# Mutations in a minibinder designed against a Crp/Fnr family regulator

The target was a Crp/Fnr family transcriptional regulator from Pseudomonadota.

Target sequence: MPTDESRLLELFNELNEADRHALIRYAEFLAGRPVAGLPQPQAAAPAEPVLPETPKPIPRPESESVIKAVKRLSESYYMLDKNKLLNETSPLVTEHVMYGKAAEEVIDRLETVFEEHYQAYLERWS

Starting binder sequence: GLPSRREVERRVLYANVAVAGVLPPGMSEEEARELAKDPAAAIRFFGPNFERVFRRDLRRALREVEEAEAAAQ

This is the structural model for those sequences.
């Protein structure tokens, strides 16, 4: 049986450059060495698709909470930038929480926000 | 009555945490509710973009409450 060191070197040599870098950063974290920032997963960086992705078809229930609607829309529009969505969805949820705006009205506006971001996503492929 | 500054902060933080917490991988409602009790903890957990959004939404909400108070006089 190869030693742990021998096995590690075999795996390291099989990795591409980005994955080698990620492995070293994680090993530094485990060894207790300080890093300039938190380790970032490099092995999970997905290849950008050749064609734009389409939303998952998740039907809107007849009744749902505003938070459940955000979860549903986030699942459906999984390809969209989460940070940009946070920027525009959080104030709509705040209107519901702060001023009691009707859930159905807020959900209608949330659906519009997600659809608009999806159209912007499609334009990047045009 | 109109909410106090502390109540506005709590409501805005809850709304922001609830939205941020449903992003993949997501968190439970219980985890989100606990995180929403402490702005510093939420900011540490979600990071600087969350902090920027939270401070923006809080400023907006506080301004709206001030305007509502003025209109009620």
């Amino acid at each position: 049986m190869p030693t742990d060191e021998s096995r590690l070197l075999e795996l390291f040599n099989e990795l591409n450059e980005a994955d080698r870098h990620a492995l070293i950063r994680y090993a530094e974290f485990l060894a207790g060495r300080p890093v300039a920032g938190l380790p970032q997963p490099q092995a999970a960086a997905p290849a950008e698709p050749v064609l734009p992705e389409t939303p998952k078809p998740i039907p809107r229930p007849e009744s749902e909470s505003v938070i459940k609607a955000v979860k549903r829309l986030s699942e459906s529009y999984y390809m969209l930038d989460k940070n940009k969505l946070l920027n525009e969805t959080s104030p709509l949820v705040t209107e519901h929480v702060m001023y009691g705006k009707a859930a159905e009205e807020v959900i209608d506006r949330l659906e519009t926000v997600f659809e608009e971001h999806y159209q912007a996503y499609l334009e990047r492929w045009s | 009555g109109l909410p106090s500054r502390r109540e506005v902060e709590r409501r805005v933080l809850y709304a922001n945490v609830a939205v941020a917490g449903v992003l993949p991988p997501g968190m439970s409602e219980e985890e989100a509710r606990e995180l929403a009790k402490d702005p510093a903890a939420a900011i540490r957990f979600f990071g600087p973009n969350f902090e920027r959004v939270f401070r923006r939404d809080l400023r907006r909400a506080l301004r709206e409450v001030e305007e509502a108070e003025a209109a009620a006089q």

All structures, and the direction of every change in binding, were computational predictions that no measurement confirmed.

## Step 1: Leucine in place of Arg11, glutamine in place of Ala15

With leucine in place of Arg11 and glutamine in place of Ala15, both in helix 1, the binder was predicted to bind worse. Leucine kept arginine's contact with target Met98 but lost Val97. Glutamine retained alanine's target partners, Val93, Thr94 and Val97, and hydrogen-bonded to Thr94, while binder Val8, Tyr14 and Pro24 lost contacts. Reduced nonpolar packing may have outweighed the new bond, although neither mutation was isolated. The starting design remained the current lead.

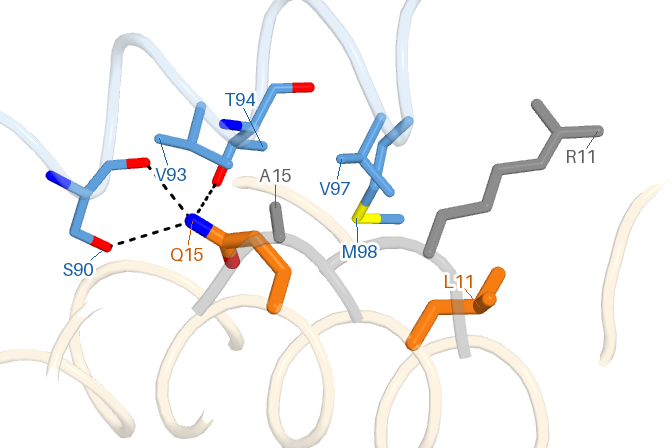
Leucine in place of Arg11 and glutamine in place of Ala15, with old side chains gray, new ones orange, and target Ser90, Val93, Thr94, Val97 and Met98 blue. Only one of the repeated predictions is pictured each time, with dashes for its possible hydrogen bonds; the discussion ignores those that don't recur across predictions.

## Step 2: Valine in place of Ala20

Valine in place of Ala20, in helix 1, was computed to be favorable and was carried forward. Alanine had only grazed target Leu86, whereas the larger valine rested against it. Binder Leu23 also reached that leucine, and binder Arg56 settled against target Asn87. Better coverage of a hydrophobic side chain plausibly accounted for the gain.

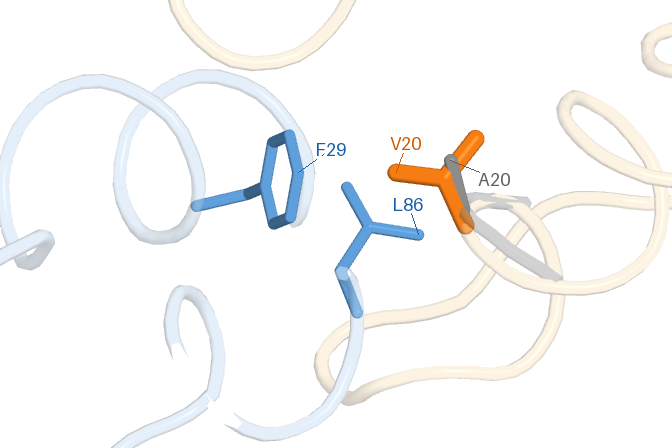
Valine in place of Ala20 near target Phe29 and Leu86, with the old binder superposed on the new pose.

## Step 3: Isoleucine in place of Ala32

Isoleucine in place of Ala32 gave higher predicted affinity and entered the current lead. Neither residue at this helix 2 position made steady contact with the target, and binder Leu23 lost its contact with target Leu86. The contacts therefore did not explain the improvement.

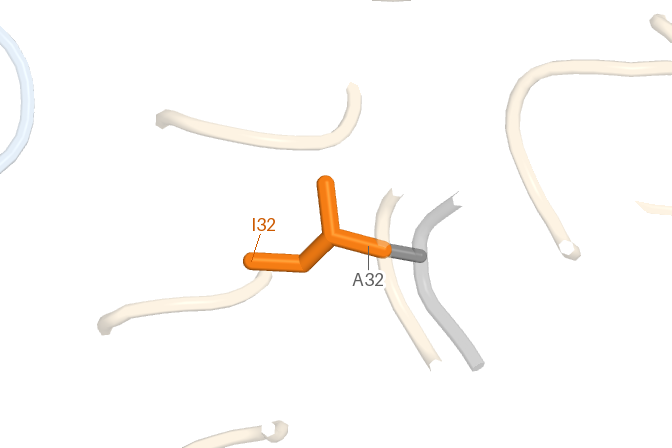
Isoleucine in place of Ala32, with no target residue near enough to draw.

## Step 4: Isoleucine in place of Val22

The variant with isoleucine in place of Val22 was predicted to bind far worse, so valine stayed. Both residues lay against target Val70 and Lys71. Elsewhere on helix 1, binder Val19 gained target Thr89 and Ser90, while binder Ala15 lost target Val97. The extra bulk may have shifted the helix in this particular background, though these changes hardly explained so large a penalty.

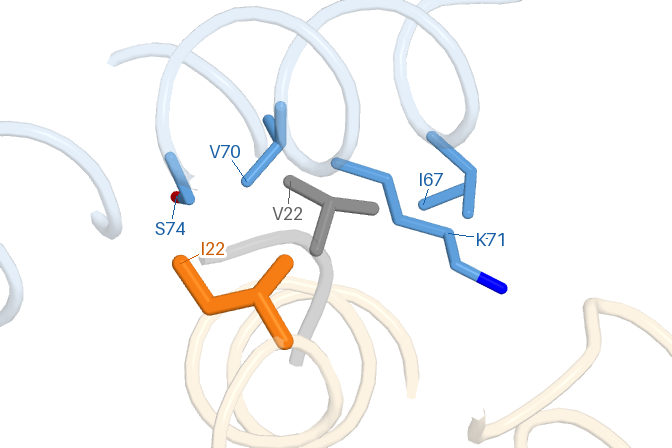
Isoleucine in place of Val22, beside target Ile67, Val70, Lys71 and Ser74.

## Step 5: Tyrosine in place of Pro25

Tyrosine in place of Pro25, at the end of helix 1, was computed to be strongly unfavorable, and the current lead was unchanged. Proline had made no consistent target contact. The variant could not be placed reliably on the target, so the loss could not be traced to any particular interaction.

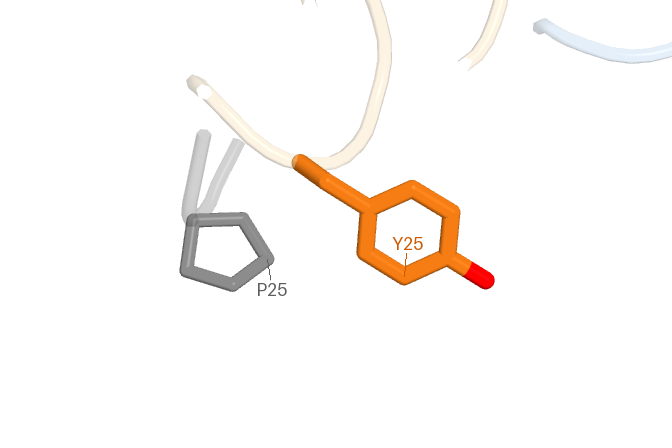
Tyrosine in place of Pro25, superposed on the earlier design's pose, with no target residue near enough to draw.

## Step 6: Lysine in place of Asn16

With lysine in place of Asn16, predicted affinity was much lower, and the mutation was dropped. Asparagine, on helix 1, had only brushed target Ser90 and Thr94. Lysine pressed against Ser90 and hydrogen-bonded to both residues, including the Ser90 backbone, while binder Ala15 lost target Thr94. Those bonds may not have repaid the cost of removing water from a charged group.

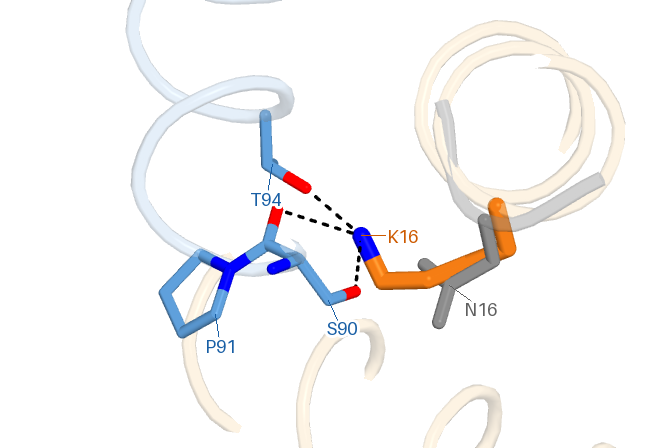
Lysine in place of Asn16, beside target Ser90, Pro91 and Thr94.

## Step 7: Asparagine in place of Asp57

Asparagine in place of Asp57, in helix 4, left predicted affinity about the same and was not adopted. The amide preserved the hydrogen bond to target Ser90 and added contact with Pro91, suggesting that a negative charge was dispensable here. Binder Val12 and Asn16 gained interactions around target Thr94, but binder Val19 lost target Leu86.

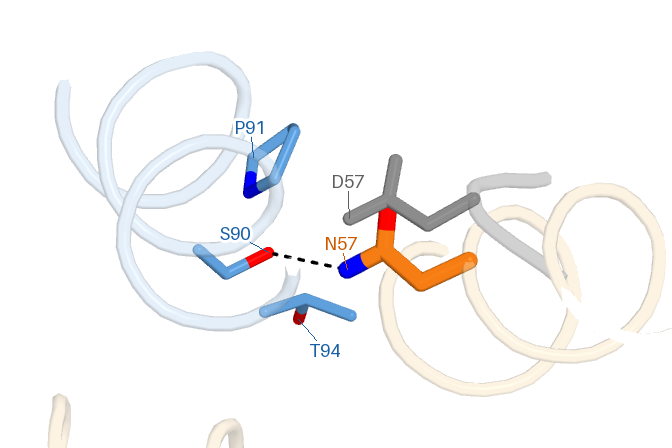
Asparagine in place of Asp57, beside target Ser90, Pro91 and Thr94.

## Step 8: Alanine in place of Val20, tyrosine in place of Pro25

Together, alanine in place of Val20 and tyrosine in place of Pro25 were computed to be favorable, and both entered the current lead. The restored alanine maintained contact with target Leu86, and tyrosine lightly touched target Tyr26. Binder Val19 gained target Thr89 and Ser90, and binder Leu23 gained target Val70. Because the same tyrosine had fared badly alongside Val20, the smaller alanine may have let helix 1 sit in a way that accommodated it.

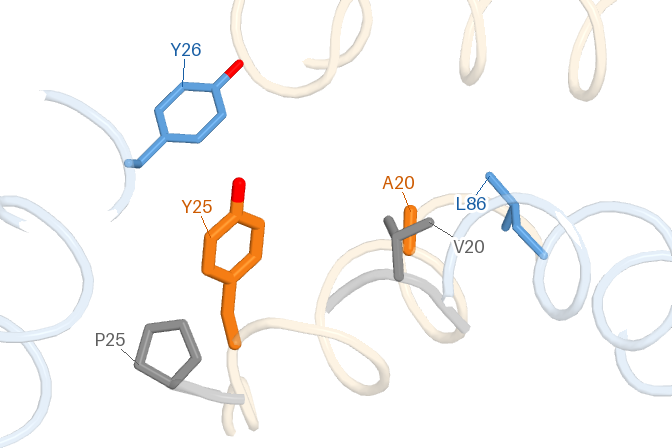
Alanine in place of Val20 and tyrosine in place of Pro25 near target Tyr26 and Leu86, with the old binder superposed on the new pose.

## Step 9: Isoleucine in place of Val22

In this background, isoleucine in place of Val22 was computed to be roughly neutral, and valine was retained. Isoleucine added target Ile67 to the existing Val70 and Lys71 contacts, and the backbone of binder Met27 hydrogen-bonded to target Lys71. Binder Leu23, however, lost target Val70, possibly cancelling these gains. The penalty in step 4 thus appeared to depend on the surrounding sequence.

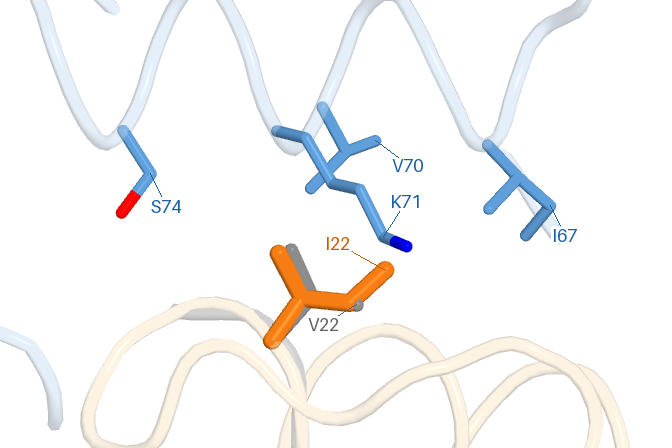
Isoleucine in place of Val22 near target Ile67, Val70, Lys71 and Ser74, with the old binder superposed on the new pose.

## Step 10: Leucine in place of Ile32

Leucine in place of Ile32 lowered predicted affinity and was discarded. Isoleucine had by now made glancing contact with target Ile67, whereas leucine had no steady partner. Since isoleucine had also outperformed alanine, its branched shape may have suited the packing of helix 2, but such marginal contact offered little explanation.

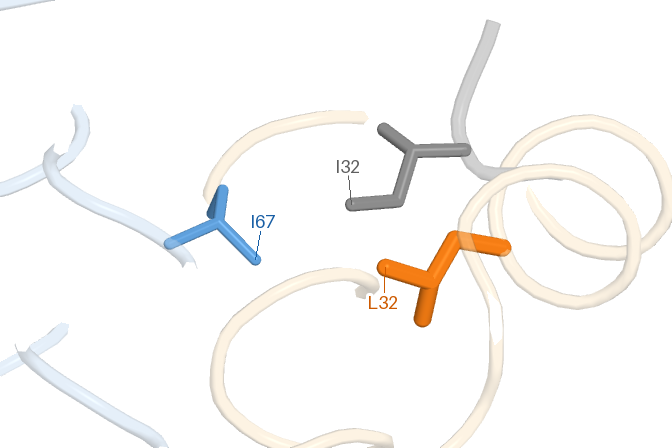
Leucine in place of Ile32, near target Ile67.

## Step 11: Phenylalanine in place of Asn49

The binder with phenylalanine in place of Asn49 was predicted to bind about as well as the current lead and did not replace it. Asparagine had skimmed target Asn83, Leu86 and Asn87, whereas the ring leaned more fully on Asn83 and Leu86. Further along helix 4, binder Arg52 and Val53 lost their interactions with target Asn87, suggesting an even trade.

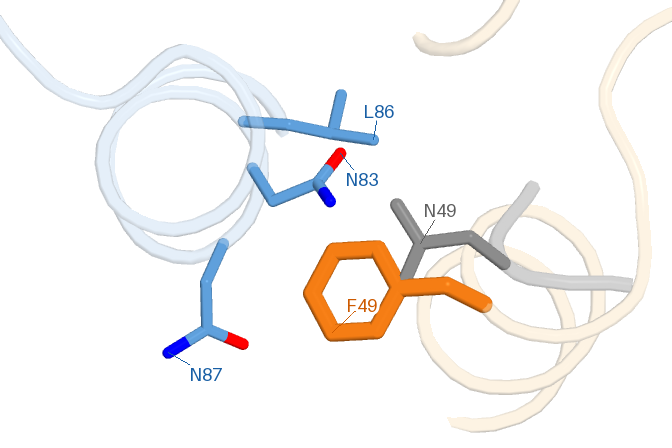
Phenylalanine in place of Asn49, beside target Asn83, Leu86 and Asn87.

## Step 12: Asparagine in place of Tyr14

Asparagine in place of Tyr14, in helix 1, was computed to be highly unfavorable, so tyrosine was kept. The aromatic ring had lain against target Ile67 and Val97, and the short, polar asparagine held neither. Binder Arg11 also lost its hydrogen bond to the backbone of target Met98. Uncovering this hydrophobic surface was the likely cause.

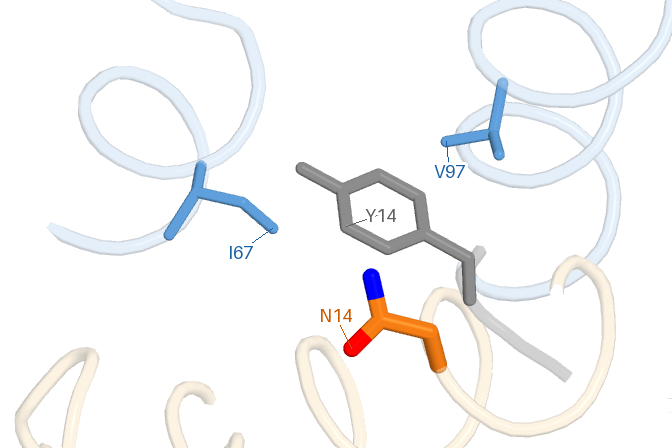
Asparagine in place of Tyr14, near target Ile67 and Val97.

## Step 13: Proline in place of Tyr25

With proline back in place of Tyr25, the binder was predicted to bind worse, and tyrosine stayed. A faint contact with target Tyr26 gave way to one with target Arg25, which also engaged binder Gly26, Met27 and, through a salt bridge, Glu31. Meanwhile, binder Leu23 lost target Val70 and Leu85, along with its backbone hydrogen bond to Ser74. This reversion isolated a benefit of tyrosine when Ala20 was present, perhaps through the positioning of binder Leu23.

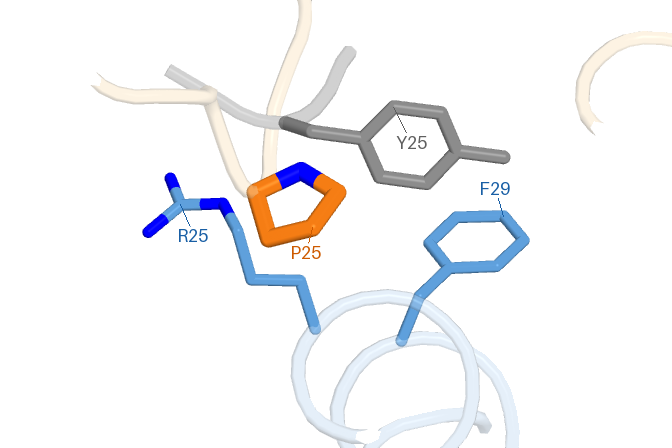
Proline in place of Tyr25 near target Arg25 and Phe29, with the old binder superposed on the new pose.

## Step 14: Methionine in place of Val12

Methionine in place of Val12 gave far lower predicted affinity and was rejected. Valine had contacted target Met98, but the longer, more flexible methionine lay against target Thr94, which binder Ala15 no longer reached. As in step 6, a long side chain may have disturbed the close approach of helix 1.

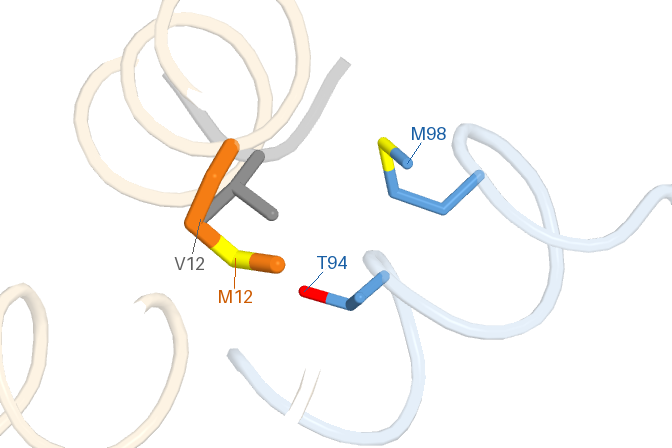
Methionine in place of Val12, beside target Thr94 and Met98.

## Step 15: Histidine in place of Pro24

With histidine in place of Pro24, the design was predicted to bind better and became the current lead. Proline, near the end of helix 1, had lacked a steady partner in the preceding lead. Histidine rested against target Lys82 and hydrogen-bonded to Asn83, so its polar ring probably suited this polar patch. Binder Met27 gained a backbone hydrogen bond to target Lys71 and binder Asn49 met target Asn83, although binder Val12 and Leu23 gave up contacts.

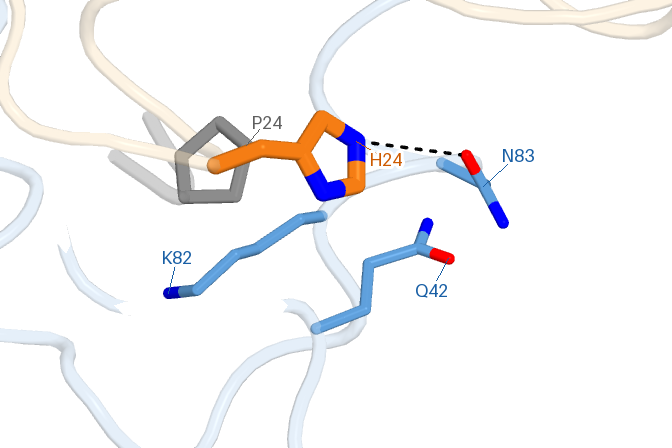
Histidine in place of Pro24 near target Gln42, Lys82 and Asn83, with the old binder superposed on the new pose.

## Step 16: Tyrosine in place of His24, proline in place of Tyr25

Tyrosine in place of His24, combined with proline in place of Tyr25, was computed to be unfavorable, and neither was kept. The new tyrosine reproduced histidine's interactions with target Lys82 and Asn83. Proline grazed target Arg25, whereas binder Tyr25 had lacked a consistent contact. Binder Val19 lost target Thr89 and Ser90, and binder Met27 lost its bond to target Lys71. The result echoed step 13, but the mutations' effects could not be separated.

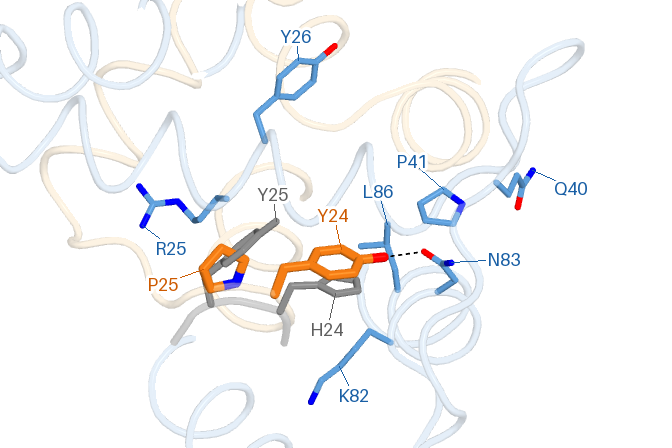
Tyrosine in place of His24 and proline in place of Tyr25, with target residues including Arg25, Tyr26, Lys82 and Asn83.

## Step 17: Glutamate in place of Ala40, isoleucine in place of Asn49

Glutamate in place of Ala40 and isoleucine in place of Asn49 made little difference to predicted affinity and were not carried forward. Position 40, in helix 3, had no steady target contact with either residue. Isoleucine stayed against target Asn83 but lost asparagine's hydrogen bond, while binder Val12 regained target Met98. Together with step 11, this suggested that position 49 tolerated nonpolar side chains.

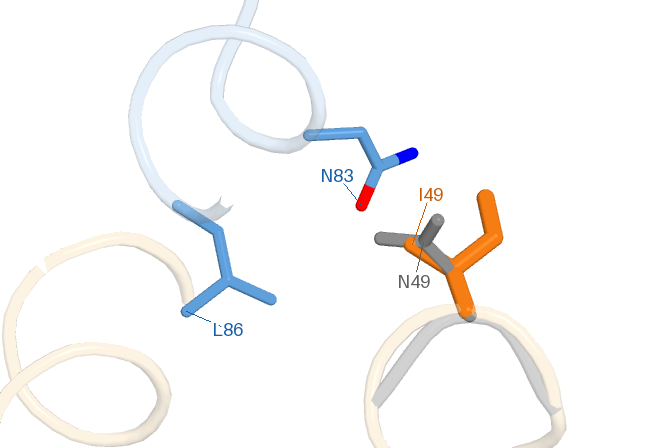
Isoleucine in place of Asn49 near target Asn83 and Leu86, with the old binder superposed on the new pose.

## Step 18: Isoleucine in place of Val22

Isoleucine in place of Val22, now alongside binder His24, was computed to be about neutral, leaving the current lead intact. As in step 9, isoleucine added target Ile67 to Val70 and Lys71, while binder Leu23 lost target Val70. New contacts from binder Val12 to target Met98 and from binder Arg44 to target Asp19 brought no evident net benefit.

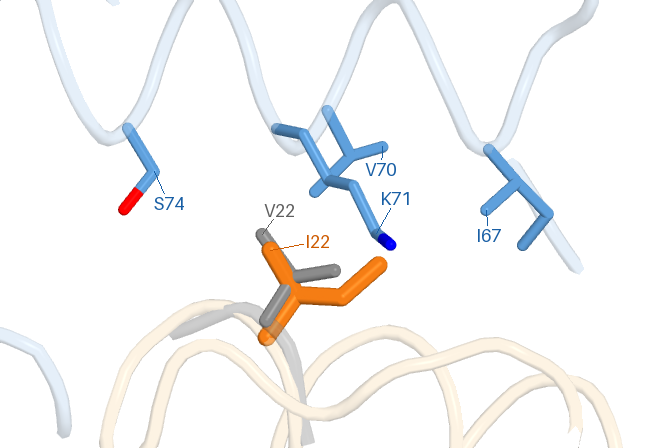
Isoleucine in place of Val22, beside target Ile67, Val70, Lys71 and Ser74.

## Step 19: Lysine in place of Arg60

With lysine in place of Arg60, in helix 4, predicted affinity was essentially unchanged, and arginine remained. Arginine had only skirted target Pro91, and lysine made no lasting contact. An exchange that conserved the positive charge at the edge of the interface presumably had little to disturb.

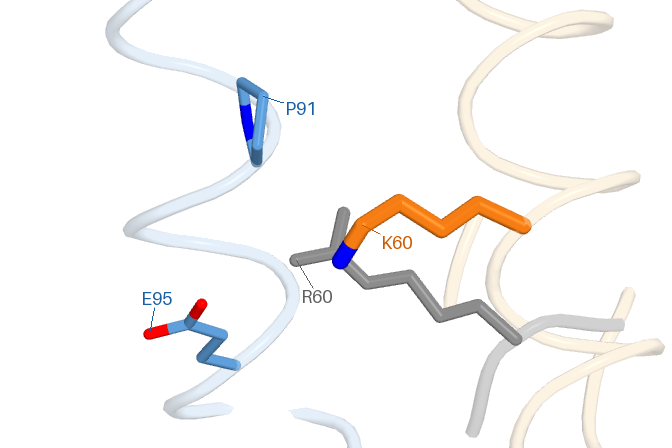
Lysine in place of Arg60, near target Pro91 and Glu95.

## Histidine in place of Pro24, tyrosine in place of Pro25, isoleucine in place of Ala32

The best design overall arose in step 15 and differed from the start by these three mutations. It was predicted to bind far better than the starting binder, and its interface was modelled with confidence.

Final binder sequence: GLPSRREVERRVLYANVAVAGVLHYGMSEEEIRELAKDPAAAIRFFGPNFERVFRRDLRRALREVEEAEAAAQ

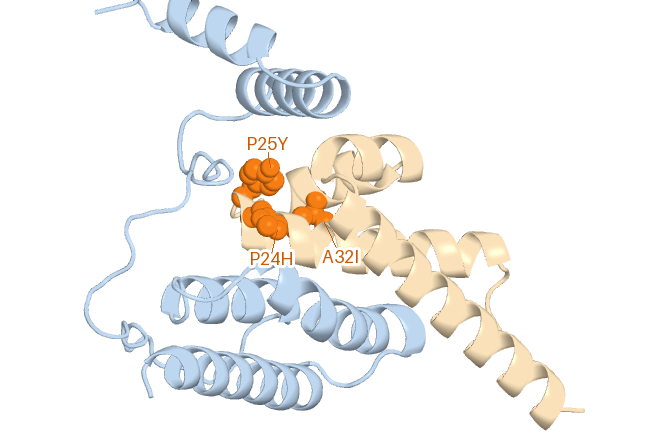
The whole final complex, with the target pale blue, the binder pale orange and side chains that differ from the start as orange spheres.

The predictions favored a close, largely hydrophobic fit along binder helix 1. Val8, Arg11 and the aromatic Tyr14 covered the target's Val97 and Met98 patch, and the small Ala15 fitted against target Val93, Thr94 and Val97. The binder's aliphatic Ala18, Val19, Ala20, Val22 and Leu23 spanned the surface around target Ile67, Val70 and Leu86. Polar side chains supplied hydrogen bonds: binder His24 and Asn49 to target Asn83, and binder Arg56, Asp57 and Glu64 to the target's Asn87 backbone, Ser90 and Tyr99, respectively.

The predictions also favored histidine at binder position 24, isoleucine at 32, and tyrosine at 25 provided that alanine occupied 20, although positions 25 and 32 made little direct contact. Positions 49, 57 and 60 tolerated the substitutions tried, whereas isoleucine at 22 was neutral at best. The computed outcomes argued against replacing the ring at 14 with a short polar group, and against long side chains at 12, 16 and possibly 15, even when these added hydrogen bonds.